Mutations in a minibinder designed against a TerB family protein

The target was a TerB family tellurite resistance protein from Burkholderiales, possibly a single domain of it.

Target sequence: MRKYPQNSPQSAARIIALTIVADGDLGQPELALLDELEVHAQLGLEREALHEVFDNFCADLLSGNRLVRSGDCPVDDYTLVELLDEIDAPALRRQVLDLCVRVAEADDHVADGESAVLVAAVAHWGLQHQMLRAVEAL

Starting binder sequence: HRSRRRLLLRMGLFRFTATLPSGERVRAIAIVEYYEDERGRRAEIFILFAARFRELIARDEDFQRRAVRRALELFKAQ

This is the structural model for those sequences.
């Protein structure tokens, strides 16, 4: 896995990619959705720079044999934690979560892999307090 | 940190729409954990809203209750 500076736009972009990646790839529909939402601008990247990060990320996942064929997440637990740990600035963590939610909102389908990444990010970063929480007896 | 005696029975993740008092429609994502512990069967509901609405929603307890009720209704209908 190539390294980016801690709290870099590139590190953030890779987390967002995980919320929409399928079979270790970002196809044209996924890229078009991210372009429409202007994810690059919100991270302070040019669109072409964002796409380069995604291409490199998919290549790194494949060459590193980090893809998981079964389960809720497209990558193994160690890879996911490694990626989440590249972001430790509280403001950036909140921004990334908000973007992941926007991507999931815009996609008409929330896949099992997308749900696993969202749950893991909330839990790993301790962001449950930014969610409306309730407990109900059934 | 959750109770270790808690048995997770079912989990749901789904989208829904709620209407703010302004009339604006807000899409949200619900995560529901249905479990059993020593007190019985319960659901823990988490709802993610876009950041631009979070402060407004935090001040509107009636909207919060309606959103939770709607999320639970959709979970039960699965």
């Amino acid at each position: 896995m190539r390294k980016y500076p801690q709290n870099s736009p590139q590190s953030a972009a890779r987390i967002i990619a995980l919320t929409i990646v399928a079979d270790g790839d970002l196809g044209q529909p996924e890229l078009a959705l991210l372009d429409e939402l202007e994810v690059h601008a919100q991270l302070g990247l040019e669109r072409e720079a964002l796409h380069e990060v995604f291409d490199n990320f998919c290549a790194d996942l494949l060459s590193g044999n980090r893809l998981v064929r079964s389960g809720d997440c497209p990558v193994d637990d160690y890879t996911l934690v490694e990626l989440l740990d590249e972001i430790d600035a509280p403001a950036l963590r909140r921004q990334v979560l908000d973007l992941c939610v926007r991507v999931a909102e815009a996609d008409d389908h929330v896949a099992d892999g997308e749900s696993a990444v969202l749950v893991a990010a909330v839990a790993h970063w301790g962001l449950q307090h930014q969610m409306l929480r309730a407990v109900e007896a059934l | 940190h959750r109770s270790r005696r808690r048995l997770l029975l079912r989990m749901g993740l789904f989208r829904f729409t709620a209407t703010l008092p302004s009339g604006e429609r807000v899409r949200a994502i619900a995560i529901v954990e249905y479990y059993e512990d020593e007190r019985g069967r319960r659901a823990e509901i988490f709802i993610l809203f876009a950041a631009r609405f979070r402060e407004l929603i935090a001040r509107d307890e009636d909207f919060q209750r309606r959103a939770v009720r709607r999320a639970l209704e959709l979970f039960k209908a699965q």

All structures and effects described here were computed, and none was confirmed by experiment.

Candidate 1, A43Q/R54E/L72Y, was predicted to be strongly deleterious. Binder A43 had paired its backbone with target E136 and, like binder L72, lay against target L138, while binder R54 formed a salt bridge with target D98. No reliable pose was obtained, so crowding near L138 and charge repulsion at D98 remained conjectures. The starting design stayed the incumbent.

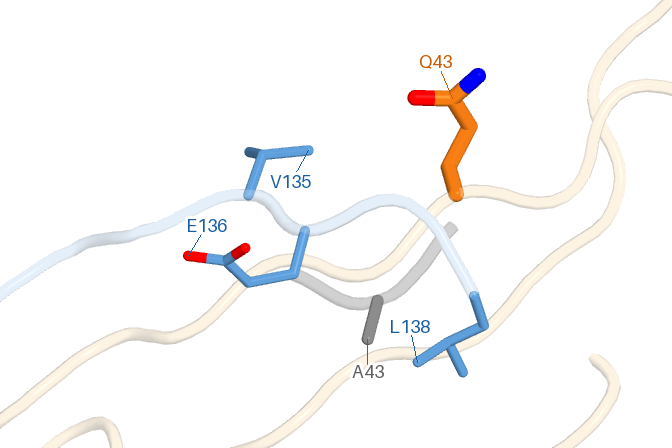
A43Q near target V135, E136 and L138, with the variant overlaid on the earlier pose (old side chain gray, new orange, target residues blue). These views use one predicted model apiece and draw its polar contacts as dashes; the text goes by what most predictions agree on, which may be fewer bonds.

Candidate 2, L13Q/A50L, outperformed the incumbent in silico by a wide margin and replaced it. Position 13, on the binder's first strand, shifted from target S115 to V119. In a binder loop, A50 had only grazed target E105, whereas L50 packed against target V110. Binder R15 also gained a salt bridge with target D112. The larger loop residue plausibly filled vacant space, although neither mutation was tested alone.

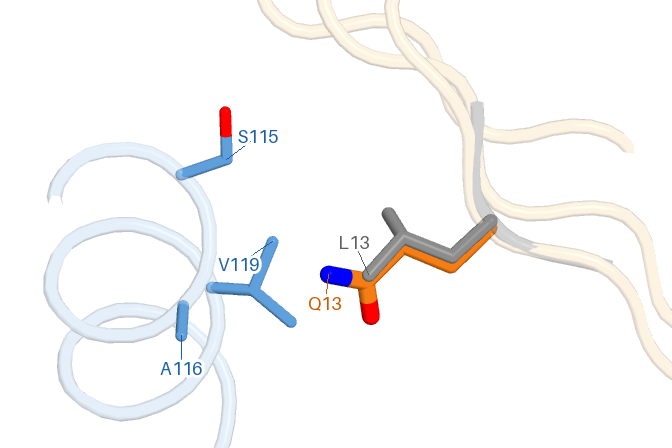
L13Q near target S115, A116 and V119, with the old binder overlaid on the new pose.

With candidate 3, R15M/L48Q, the modelled interaction became much weaker. Methionine on the first strand found target A104, S115 and L118 but gave up the arginine's salt bridge with target D112. On the third strand, Q48 lost the leucine's contacts with target V101 and L118. A polar amide probably suited this hydrophobic patch poorly.

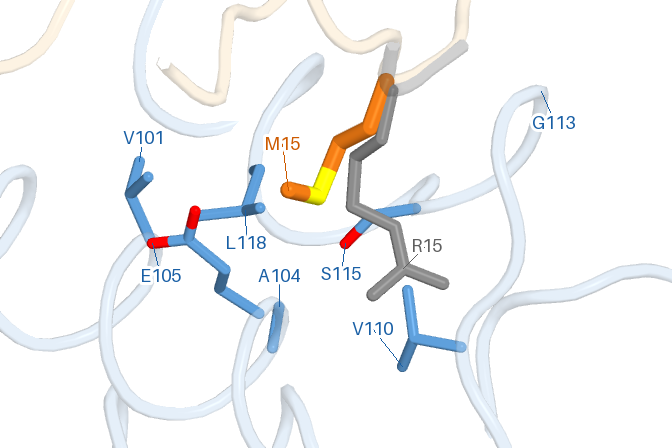
R15M near target A104, V110, S115 and L118, with the old binder overlaid on the new pose.

For candidate 4, Q13V/I45V, the predicted effect was strongly negative. Binder V13 still touched target V119. On the third strand, V45 kept its backbone hydrogen bond to target A134 but no longer reached E136, and binder R52 lost contact with target E105. These modest changes did not clearly explain so large a decline.

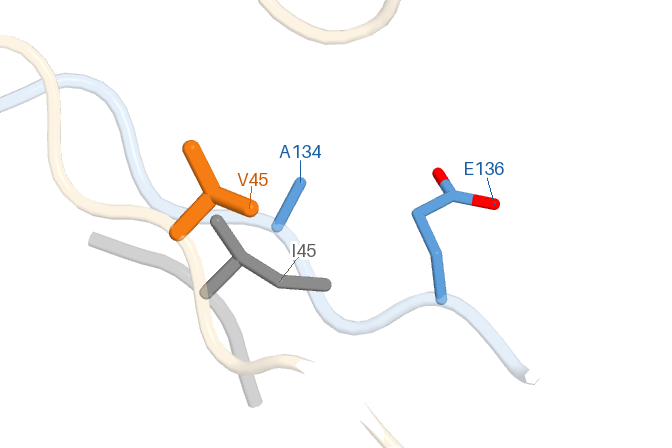
I45V near target A134 and E136.

Candidate 5, R52E/F53H, was predicted to be neutral and was not kept. In the binder's first helix, position 52 exchanged a salt bridge with target E105 for one with target R102, and position 53 made no stable contact as either residue. With opposite charges side by side, this target helix apparently accommodated either sign.

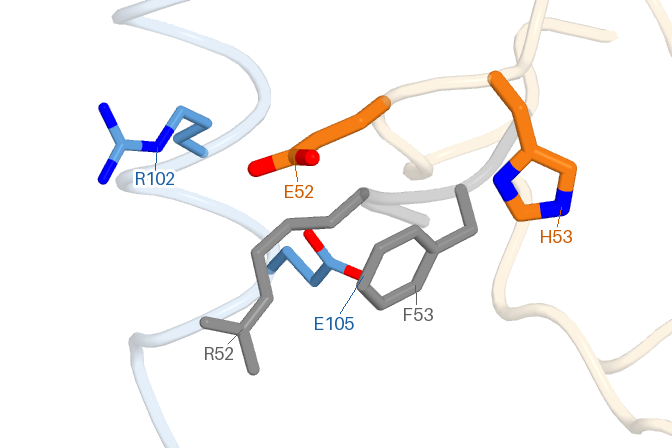
R52E and F53H, shown with target R102 and E105.

Candidate 6, F49V/A51P, was far inferior by the score. Binder F49, at the end of the third strand, had rested on target L132, whereas valine only brushed target V101. Binder P51, in the first helix, met target D98, and binder R15 lost its salt bridge with target D112. Lost aromatic packing or a backbone constrained by proline could have been responsible.

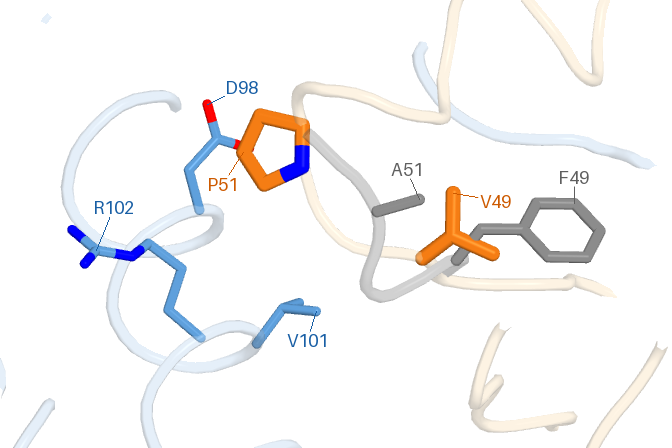
F49V and A51P near target D98, V101 and R102, with the old binder overlaid on the new pose.

Candidate 7, F46Y/L50A/A51P, underperformed markedly in silico. On the third strand, Y46 kept the phenylalanine's contacts with target M131 and R133, and binder P51 lay against target D98 and R102. Returning to A50 removed the packing on target V110, and the bridge from binder R15 to target D112 disappeared. This was consistent with a benefit from L50, though the proline was shared with the previous candidate.

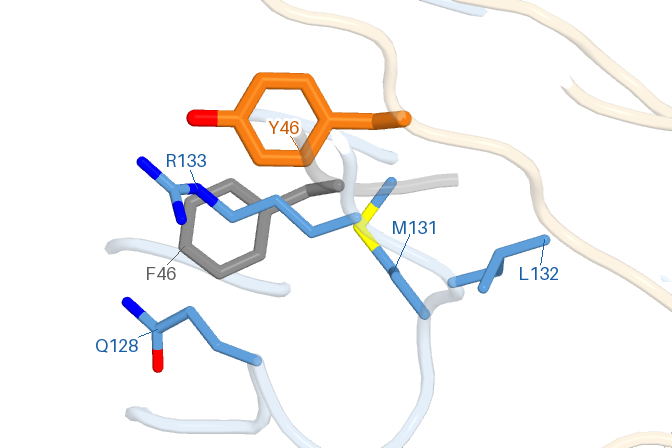
F46Y near target Q128, M131, L132 and R133.

Candidate 8, Q13F/R15L/R41Y, made the modelled interaction much weaker. Binder F13 spread over target S115, L118 and V119, and binder Y41 preserved the backbone pairing with target L138. Binder L15 touched target V101 but could not reproduce the arginine's bonds to target V110 and D112, and the pose shifted. As in candidate 3, added hydrophobic contact did not appear to compensate for lost polar bonds.

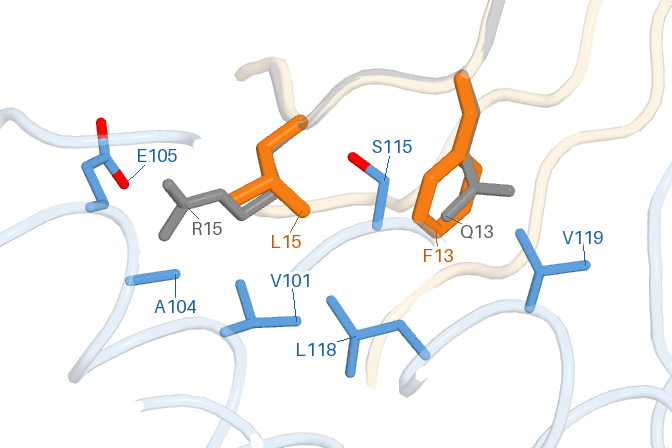
Q13F and R15L near target V101, S115, L118 and V119, with the old binder overlaid on the new pose.

Candidate 9, M11R/L48F/R52E, was predicted to be beneficial and became the incumbent. On the first strand, R11 formed a salt bridge with target D72, where methionine had made no lasting contact. Binder F48 retained target V101, L118 and M131 and extended to V122, while binder E52 again paired with target R102. Since R52E had been neutral alongside F53H, the fuller hydrophobic packing or the bridge to D72 was the likelier source of the gain.

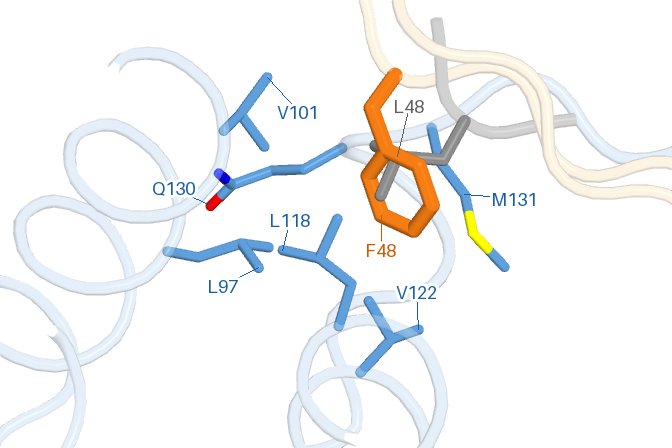
L48F among target L97, V101, L118, V122 and M131.

The predicted effect of candidate 10, I47L/L50I, was large and negative. On the third strand, L47 kept both the backbone bond and the packing with target L132. Binder L50 had by now settled against target V101, R102 and E105, but isoleucine lost V101 and scarcely reached the others. Branching close to the backbone may have fitted this loop poorly.

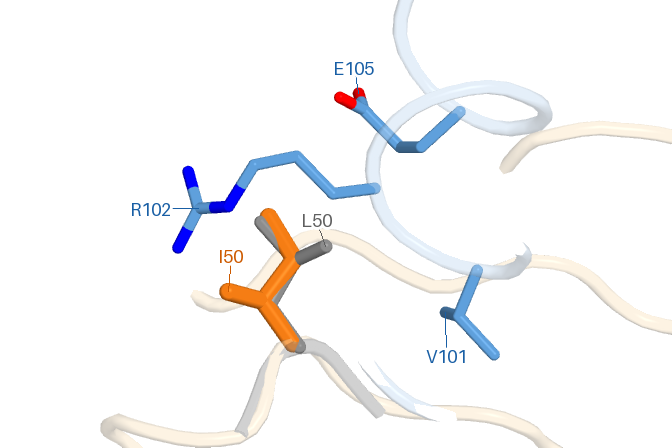
L50I near target V101, R102 and E105.

Candidate 11, Q13L/F48L/A58E, was inferior by the score. Binder L13 stayed against target E114 and S115 but lost the glutamine's hydrogen bonds to S115. Binder L48 fell short of target V122, and E58 in the binder's first helix added only a glancing contact with target H129. Both reversions thus removed interactions, and either could have accounted for the decline.

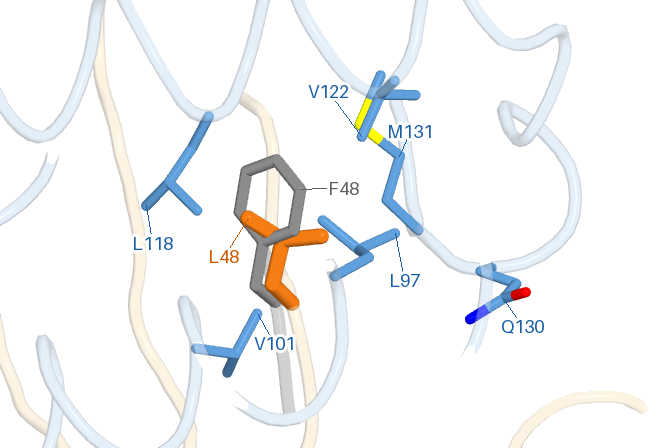
F48L among target L97, V101, L118, V122 and M131.

Candidate 12, I47F/F48L, was predicted to be highly deleterious. Binder L48 again lost target V122. Binder F47 remained paired with and packed against target L132, but V68 in the binder's second helix lost its own contact with that residue. The steeper decline than in candidate 11 hinted that the ring at position 47 carried an additional cost.

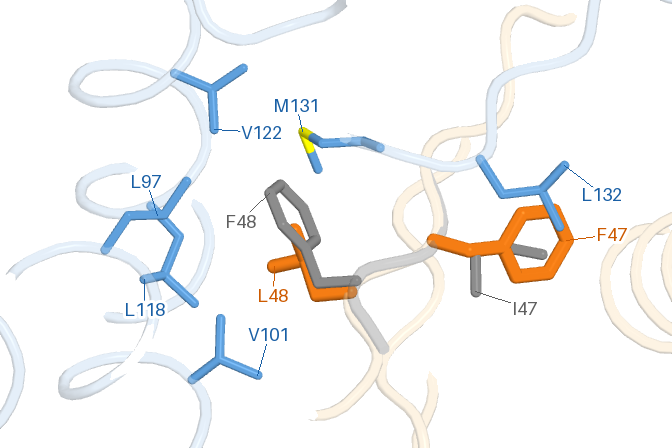
I47F and F48L, shown with target V101, L118, V122, M131 and L132.

Candidate 13, I31L/I45R/F48Y, fell far below the incumbent in silico. Binder I31, on the second strand, had packed against target S115 and L118, binder I45 against target A134 and E136, and binder F48 in the hydrophobic patch. The new complex could not be placed with confidence. Burying a hydroxyl at position 48 may have been costly, but no contacts were available to support this.

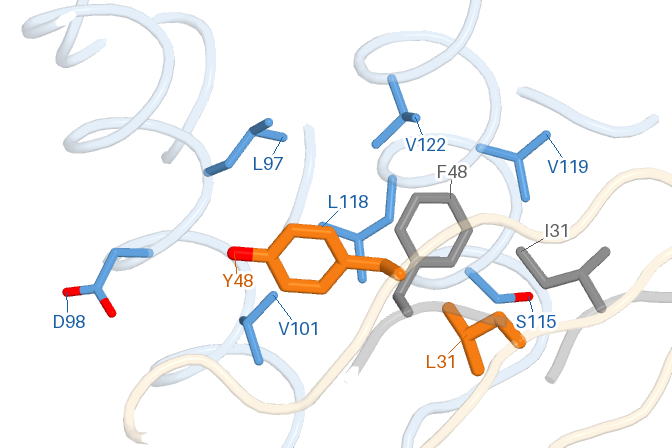
I31L and F48Y, shown with target V101, S115, L118, V119 and V122.

In candidate 14, R11H/I29V, the modelled interaction grew stronger, and both mutations were carried forward. Binder H11 packed against target D112 instead of bridging to D72, which left binder E33 near that like charge. On the second strand, V29 kept the contacts with target A104 and E105, and binder F48 additionally reached target V119. The smaller valine may have allowed closer seating, and the bridge to D72 was evidently dispensable.

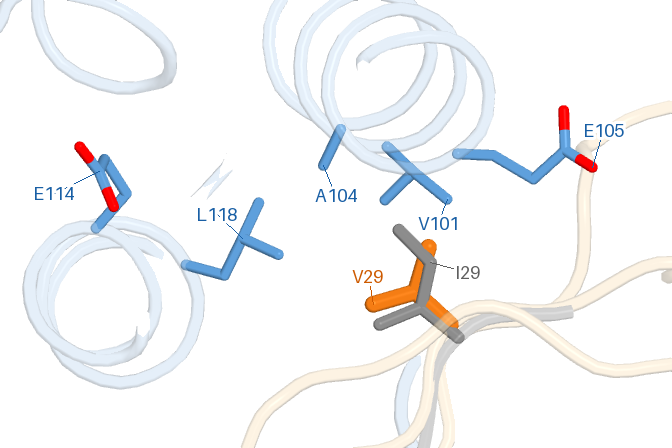
I29V near target V101, A104, E105 and L118.

Candidate 15, Y35L/E44K/F46I, had a strongly negative predicted effect. On the third strand, K44 lost the glutamate's salt bridge with target R133, and I46 kept target M131 but lost V119 and R133. On the second strand, L35 gave up a marginal contact with target V135. The pose shifted, plausibly because the charge reversal and the missing ring together loosened the hold around R133.

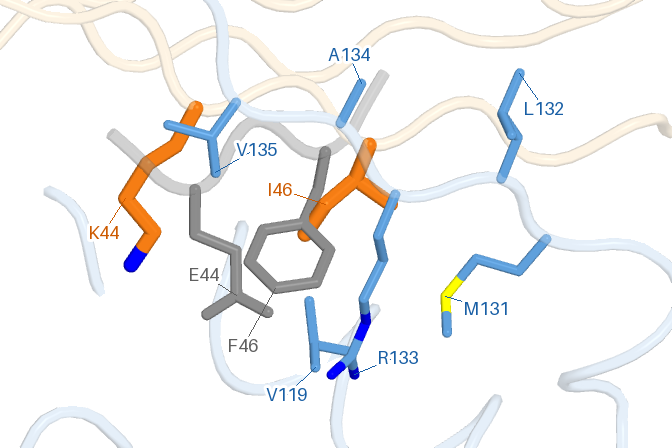
E44K and F46I near target V119, M131, R133 and V135.

Candidate 16, E33K/L50V/E52D, was about level with the incumbent by the score and was not adopted. On the second strand, K33 turned the like-charge encounter with target D72 into a salt bridge. Binder V50 kept target R102 and E105 but lost V101, and the shorter binder D52 no longer reached target R102. Gains and losses may have cancelled, and the tolerance of valine argued against branching alone as the explanation for candidate 10.

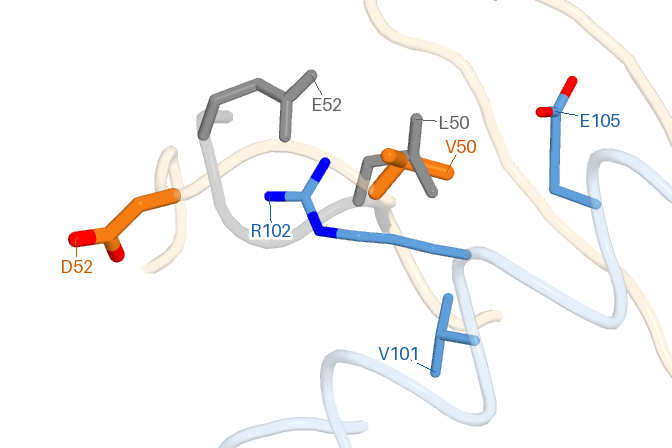
L50V and E52D near target V101, R102 and E105.

Candidate 17, R27Y/L50Q, underperformed the incumbent substantially in silico. On the second strand, Y27 still lay against target E105 but lacked the arginine's salt bridge. Binder Q50 made no persistent contact, binder F48 lost target V119, and binder E52 lost its bridge to target R102. The loss of both charge pairing and loop packing probably loosened the contact with this target helix.

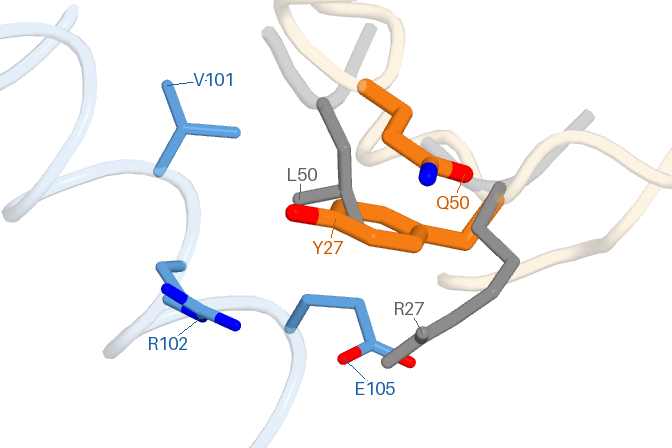
R27Y and L50Q near target V101, R102 and E105.

The best design was candidate 14, which differed from the start by M11H/L13Q/I29V/L48F/A50L/R52E. It was far superior to the starting design by the score, and its interface was predicted with confidence.

Final binder sequence: HRSRRRLLLRHGQFRFTATLPSGERVRAVAIVEYYEDERGRRAEIFIFFLAEFRELIARDEDFQRRAVRRALELFKAQ

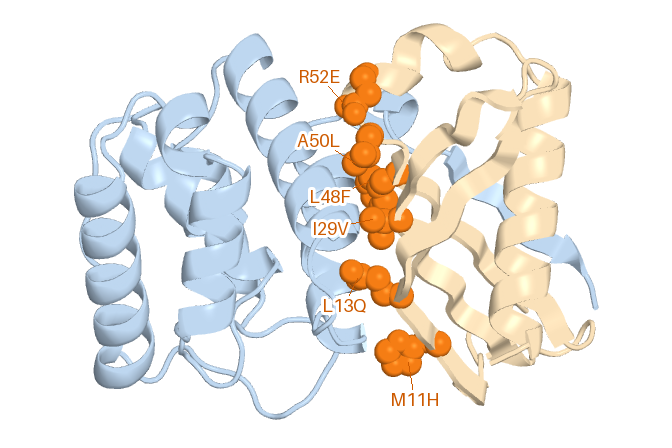
The final complex, with the target in pale blue, the binder in pale orange and the side chains that differ from the start as orange spheres.

Overall, the predictions favored a binder strand that paired through the backbones of R41, A43, I45 and I47 with target L138, E136, A134 and L132. Along it, they favored isoleucine at positions 45 and 47, phenylalanine at 46 and 49, and especially phenylalanine at 48, facing target V101, L118, V119, V122 and M131. Leucine at binder position 50, or possibly valine, suited the neighboring target helix.

Around this core, the predictions favored polar binder residues: Q13 bonding to target S115, R15 beside the acidic stretch from target E105 to D112, and R27, E44, E52 and R54 opposite target E105, R133, R102 and D98, respectively. Binder position 52 appeared to tolerate either charge. The changes to avoid were uncharged residues at binder positions 15 and 27, charge reversal at 44 or 54, smaller or polar residues at 48, alanine, isoleucine or glutamine at 50, and proline at 51, although each of these was evaluated only in combination with other mutations.